# A nanobody against a pentapeptide repeat protein

The target was a pentapeptide repeat-containing protein from *Corynebacterium variabile*.

Target sequence: MTIRTHHAGAPFVGLDLSGADFTTVDLRPFADTSDLPSGDRLIRADFTSTRLHKARFIGVRAPRAIFDQADLTDADCTGADFTQTYAPAAKFTRADLTDADFTGADLTGADFTDATVTGADFTDAYLAGATGLDRT

Starting nanobody, numbered sequentially: QVQLQESGGGLVQPGGSLRLSCAASGSTVSGNMVGWYRQAPGKQREPVAISLSNGITGYAEPVKGRFTISRDNAQNKVYLQMNSLKPEDTAVYYCWLFDASRRRPSWGQGTQVTVSS

Here is the predicted structure of the unmutated complex.
């Protein structure tokens, strides 16, 4: 199976990083100076199709990261900065998203089944086809 | 300036092993994210293995169980042990390091691995 990527130089695409602790890892966009003209482009952290079962993203700074089809089943994302992420079809099944910030995120078709979303911010998020968020 | 120099590539028969090495200068392997990518002719560069700054590792599914990334902080090197090599592993392999203090990635020039009977 060919793994799609959205950006050159993506560090995590298609990897199995289940159980990984990203809490101390800065995932804000960065410049890729080895492949591109200086100063013209920022490279976003790219978790496209990455397996992240039970990964820890507690309080992580991951604005604009890519989670297209990423699998964060059972992940701890408490307080994460996921603002403006591109996360269509991402799986957040049973994830702890308490106080996570999804402001401006593309969550089209994302799966939040059994996720904890207490205090999560979905302001301006694109939620067409998302499941699991109307749990009352 | 961060410089990465790969070595250890070559021609090997299917089922064989190779150990790739990446020597870093201008930054440290300790405390930074490091990894290996590969690019086969006519294909996009794809990640193979990564080691996070806290030492946790991840692998692409086709190499899981066959390849192992490791570090030698004292020698400032990153390794990729490649076992049970297959023809589809034929590619140029690039070392990668993300210098967290400068927020800059660096790439090596690559080393060719050819798996052919």
């Amino acid at each position: 199976m060919t793994i799609r990527t959205h950006h050159a130089g993506a560090p995590f695409v298609g990897l199995d990083l289940s159980g990984a602790d990203f809490t101390t890892v800065d995932l804000r966009p960065f410049a890729d100076t080895s492949d591109l003209p200086s100063g013209d482009r920022l490279i976003r952290a790219d978790f496209t199709s990455t397996r992240l079962h039970k990964a820890r993203f507690i309080g992580v700074r991951a604005p604009r990261a890519i989670f297209d089809q990423a699998d964060l089943t059972d992940a701890d994302c408490t307080g994460a900065d996921f603002t403006q992420t591109y996360a269509p079809a991402a799986k957040f099944t049973r994830a702890d998203l308490t106080d996570a910030d999804f402001t401006g995120a593309d969550l089209t078709g994302a799966d939040f089944t059994d996720a904890t979303v207490t205090g999560a911010d979905f302001t301006d998020a694109y939620l067409a086809g998302a499941t699991g968020l109307d749990r009352t | 300036q961060v410089q990465l120099q790969e070595s250890g590539g070559g021609l090997v028969q299917p089922g064989g092993s190779l150990r790739l090495s990446c020597a870093a200068s201008g930054s440290t392997v300790s405390g930074n994210m490091v990894g290996w990518y590969r690019q086969a002719p006519g294909k996009q560069r794809e990640p193979v293995a990564i080691s996070l700054s806290n030492g946790i590792t991840g692998y692409a599914e086709p190499v899981k169980g066959r390849f192992t990334i490791s570090r030698d902080n004292a020698q400032n090197k990153v390794y990729l042990q490649m076992n049970s090599l297959k023809p589809e592993d034929t590619a140029v392999y690039y070392c990668w390091l993300f210098d967290a203090s400068r927020r800059r990635p660096s790439w090596g020039q690559g080393t060719q691995v050819t798996v052919s009977s």

All structures and effects on binding were a prediction model's presumably reasonable guesses, not measurements.

## The CDR2 and CDR3 contacts

Round 1 tried L52->I + Y59->R + F98->Y in the binder. L52 had rested against target F22, Y59 had shared a backbone hydrogen bond with target D16, and F98 had touched target F30. The set was expected to hurt binding. The first two contacts survived, but Y98 left F30 and only grazed target R28, while binder R103 lost its salt bridge to target D26. A hydroxyl may have suited the nonpolar site at 98 poorly, though no replacement was tested alone.

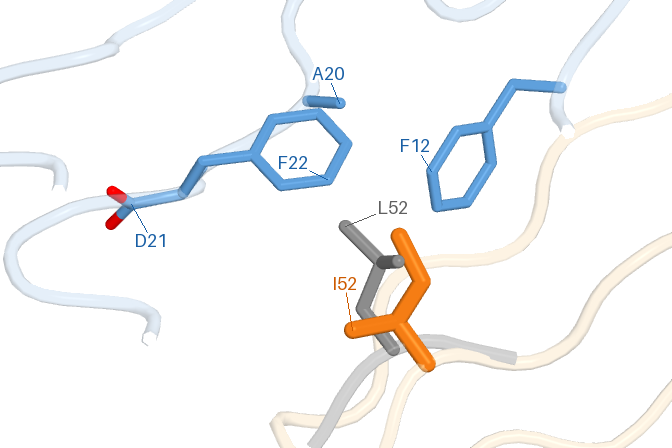
L52->I near target F12, A20 and F22, with the old side chain gray, the new one orange and target residues blue. Only one of the repeated predictions is pictured each time, with dashes for its possible hydrogen bonds; the description keeps to bonds found in a majority of the models.

Round 2 combined M33->P + F98->Y + P105->S. M33 had touched target F12, F98 target F30, and P105 target F30 and A31. Together they were expected to hurt badly. The binder could not be placed reliably, so the cause stayed uncertain, although proline might have distorted the backbone at 33.

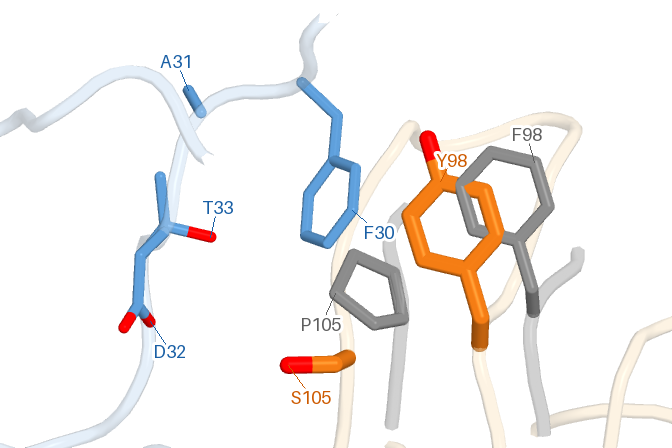
P105->S and F98->Y beside target F30, A31, D32 and T33.

In round 3, T57->Y + Y59->W + W96->F changed a residue that skimmed target D16 and L17, the backbone partner of D16, and a ring lying against target P11. This too was expected to hurt greatly. No dependable binding mode emerged to show which replacement was responsible.

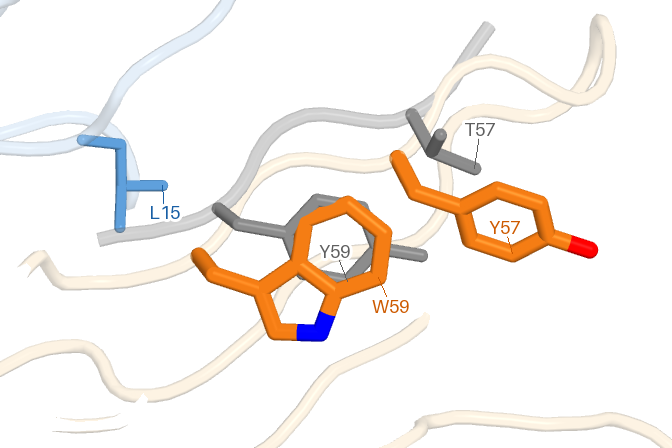
Y59->W and T57->Y with target L15.

Round 4 made the single replacement L52->Y, at the leucine touching target F22. It was expected to hurt severely, and the starting design remained the baseline. The binder's position became uncertain, perhaps because a long, hydroxyl-tipped ring could not fit where leucine had.

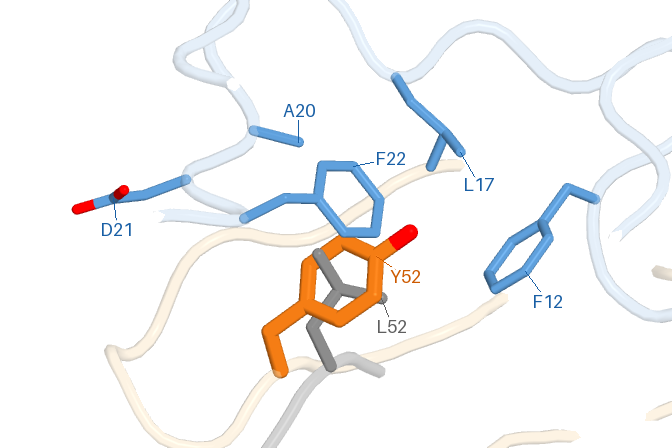
L52->Y among target F12, L17, A20 and F22.

Round 5 introduced F98->M where the binder's ring had met target F30. The replacement was expected to help, and it entered the baseline. Methionine kept the F30 contact, while binder Y37 stopped packing against target P11. A flexible nonpolar chain may have fitted more easily than a rigid ring, but the contacts alone did not explain the gain.

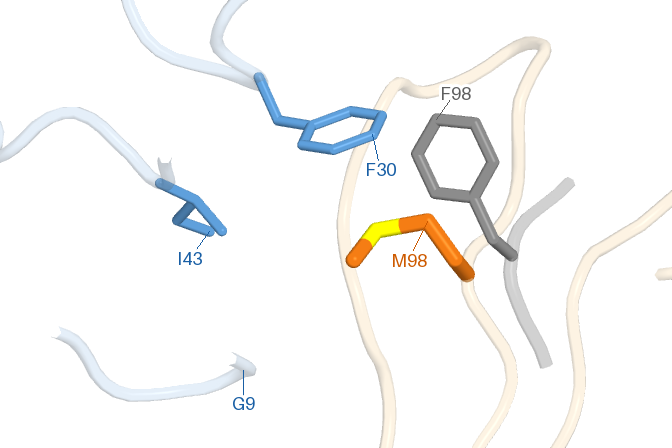
F98->M near target G9, F30 and I43.

With L52->F, round 6 returned to the leucine against target F22. Phenylalanine was expected to hurt. It reached target F12 and V25 as well as F22, but binder I50 lost its contact with target L17. As with tyrosine, bulk here probably crowded the surrounding interface, outweighing the extra surface touched.

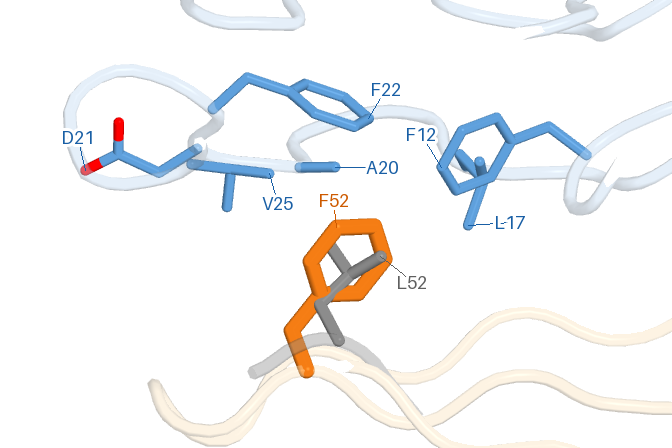
L52->F among target F12, L17, F22 and V25.

Round 7 tested Y59->P + M98->E + R103->K. Y59 had bonded to the backbone of target D16, and M98 had touched target F30. R103 had formed a salt bridge with target D26 and contacts along target R28 to A31. The combination was expected to hurt heavily, and no trustworthy complex resulted. Any of the three could have contributed: proline lacks a backbone NH, glutamate brought charge to a nonpolar site, and lysine offers fewer hydrogen bonds than arginine.

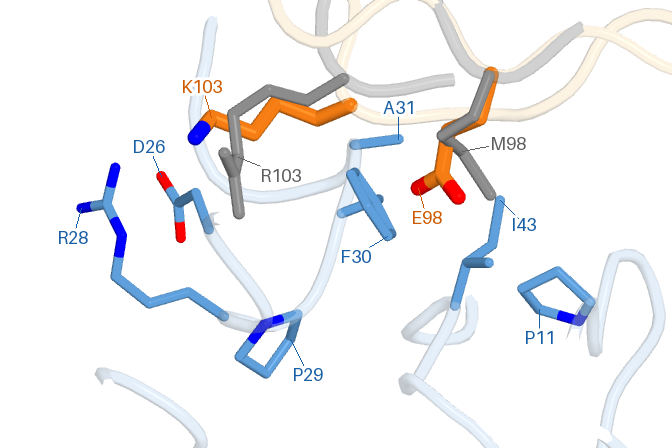
R103->K and M98->E laid onto the baseline's pose, near target D26, R28 and F30.

## Along target G19 to T33

Round 8 made I56->W, at an isoleucine lying against target A20. The larger residue was expected to help and was carried forward with M98. Tryptophan covered target G19 as well as A20, binder Y37 regained target P11, and binder R104 formed a hydrogen bond to target T33. The small target residues probably left an open surface on which a broad ring could lie.

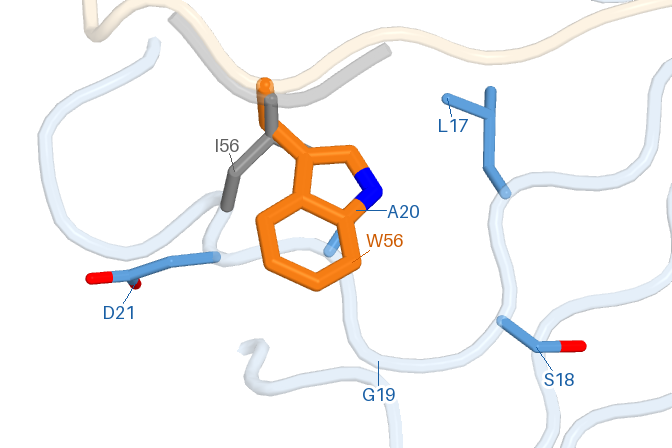
I56->W beside target L17, S18, G19, A20 and D21.

Round 9 brought L52->G + M98->F + P105->S. In the baseline, these residues had touched target F22, F30 and I43, respectively. The trio was expected to help and became the new baseline, undoing the earlier methionine replacement.

The binder shifted on the target. G52 made no lasting contact, but binder M33 now reached target F22, and F98 lay against target L27 and F30. S105 touched target F30, paired its backbone with target A31 and T33, and hydrogen bonded to target D32. Removing proline freed a backbone NH, which plausibly favored this pairing, while glycine may have made room for the shift. No single replacement could be credited, and serine at 105 had also been part of the unfavorable round 2.

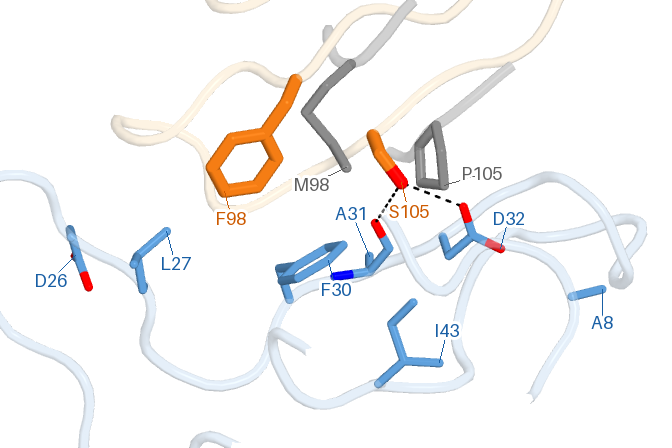
P105->S and M98->F near target L27, F30, A31, D32 and I43.

Round 10 tried W56->D. The tryptophan by then spanned target A20, D21 and F22 and bonded to the D21 backbone. Aspartate was expected to hurt. It kept that bond and the A20 contact but gave up the other packing, and binder N54 let go of D21. Lost surface and a negative charge near the acidic D21 were both likely costs.

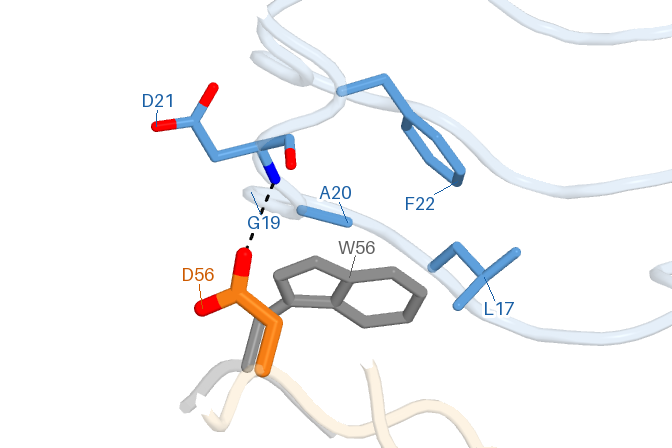
W56->D beside target A20, D21 and F22.

## The CDR2 strand and the CDR3 loop

In round 11, G58->P replaced a glycine that only brushed target D16 and L17. It was expected to hurt sharply. Proline packed against L17, but binder Y59 and K64 lost their backbone bond and salt bridge to D16, and binder I50 left target F12. The constrained ring probably bent the strand out of alignment.

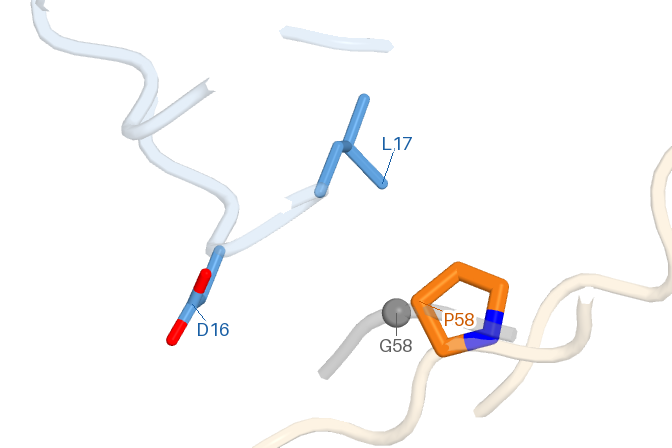
G58->P next to target D16 and L17.

Round 12 made S101->R at a position with no persistent target contact. It was expected neither to help nor to hurt, and was not kept. Arginine found no steady partner either, suggesting that this position lay outside the interface.

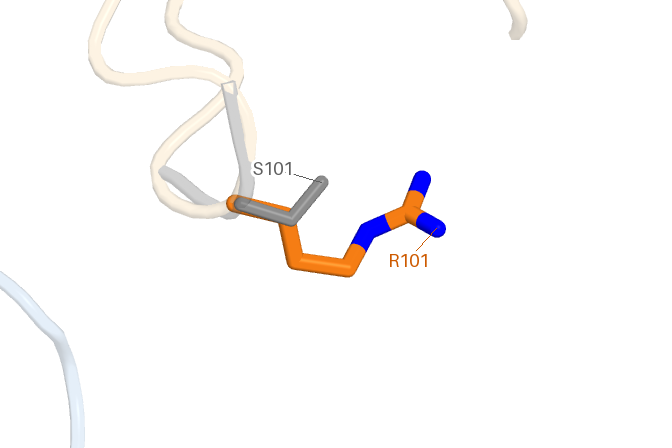
S101->R, with no target residue close enough to be drawn.

Round 13 tested R103->I. The arginine had lain against target D26, F30 and the similarly charged R28, and had bonded to the backbones of target P29 and A31. Binding was expected to stay about the same, so the baseline stood. Isoleucine preserved the packing and the A31 bond. These apparently mattered more than charge, though relief of repulsion may also have offset the lost P29 bond.

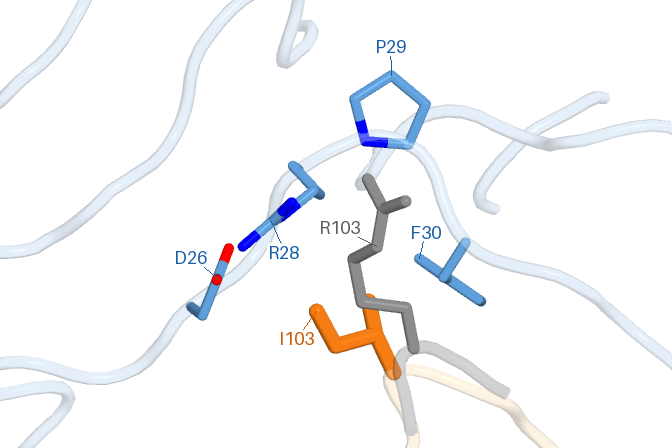
R103->I among target D26, R28, P29 and F30.

Round 14 combined N54->H + R104->G + S105->V. N54 had hydrogen bonded to target D21, R104 had touched target A31, and S105 had engaged target F30 through T33. These replacements were expected to hurt. H54 had no stable contact, and G104 only glanced off the target. V105 retained the backbone pairing, but neither it nor binder W107 bonded to target D32. Losing polar contacts with the two aspartates was a plausible cause, though the replacements' effects could not be separated.

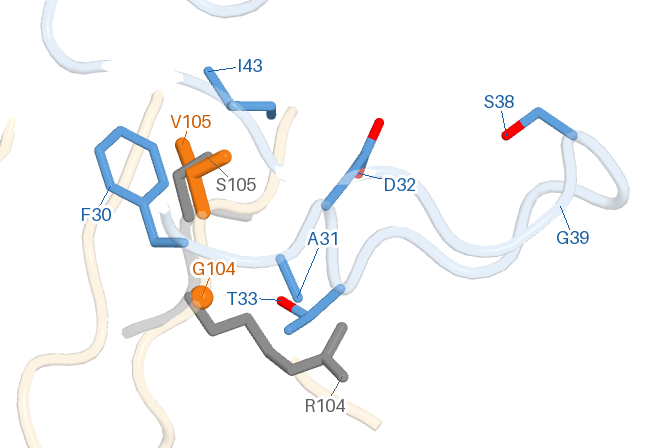
S105->V and R104->G near target F30, A31, D32 and T33.

## Around target F12 to L17

Round 15 applied G58->S to the glycine lightly touching target D16 and L17. Even this small addition was expected to hurt greatly. Serine gained a hydrogen bond to the D16 backbone, but binder I50 lost target F12 and binder W56 lost target D21. Since proline had also separated I50 from F12, the fit seemed to depend on having no side chain at 58, or on glycine's backbone freedom.

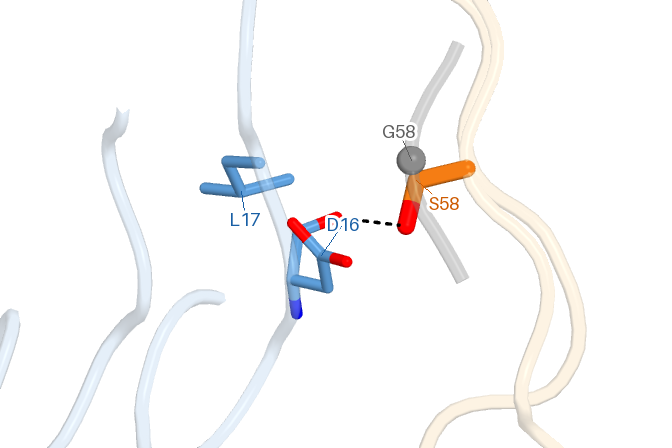
G58->S next to target D16 and L17.

Round 16 made I50->W, where isoleucine had nestled against target F12 and L15. The replacement was expected to hurt severely. Tryptophan held neither contact and merely skimmed target L17, probably because it was too large for this nonpolar site.

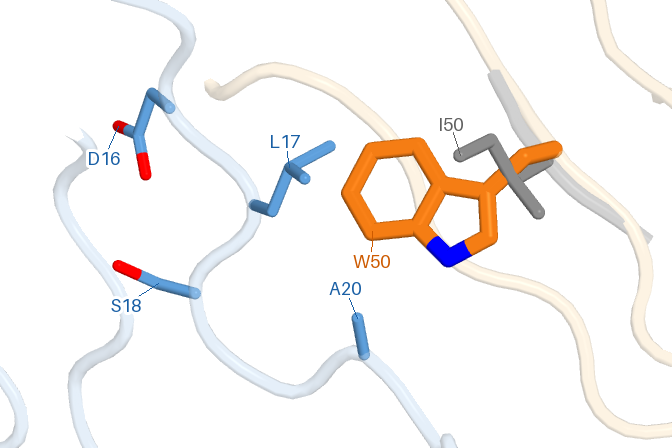
I50->W, with the old binder laid onto the new pose, near target D16, L17, S18 and A20.

## The whole interface

The best design was the baseline from round 9, carrying L52->G + I56->W + P105->S. It was predicted to bind far better than the start, with a confidently modelled interface.

Final sequence: QVQLQESGGGLVQPGGSLRLSCAASGSTVSGNMVGWYRQAPGKQREPVAISGSNGWTGYAEPVKGRFTISRDNAQNKVYLQMNSLKPEDTAVYYCWLFDASRRRSSWGQGTQVTVSS

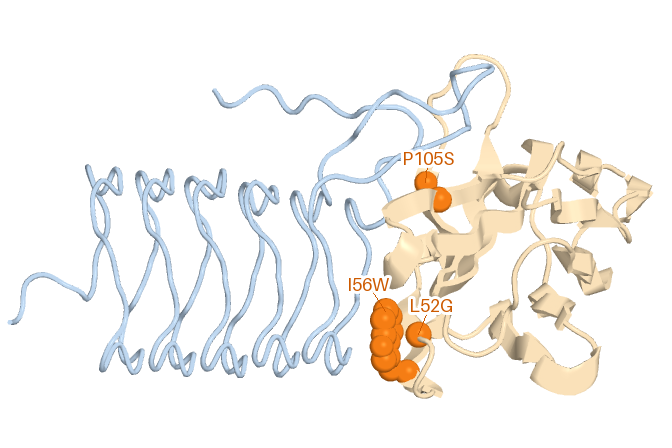
The final complex, with the target pale blue, the binder pale orange and side chains differing from the start as orange spheres.

The predictions favored a nonpolar center, with binder M33, Y37, P47, I50 and W96 covering target P11, F12, L15 and F22. Size preferences were local: a broad aromatic ring suited binder position 56, isoleucine suited 50, and glycine suited 58 and was accommodated at 52. Methionine or phenylalanine at 98 served against target F30.

Around that center, they favored polar links to the target's aspartates: binder Y59 and K64 to D16, N54 to D21, and S105 and W107 to D32. Binder positions 103 and 105 supplied backbone pairing, while isoleucine at 103 and arginine at 101 made little difference.

The predictions argued against aromatic rings at 52, tryptophan at 50, aspartate at 56 and replacing G58. Less certainly, because these appeared only in combinations, they disfavored polar groups at 98 and proline at 33 or 59. A new contact at 52 or 58 was not expected to pay when it cost neighboring residues theirs.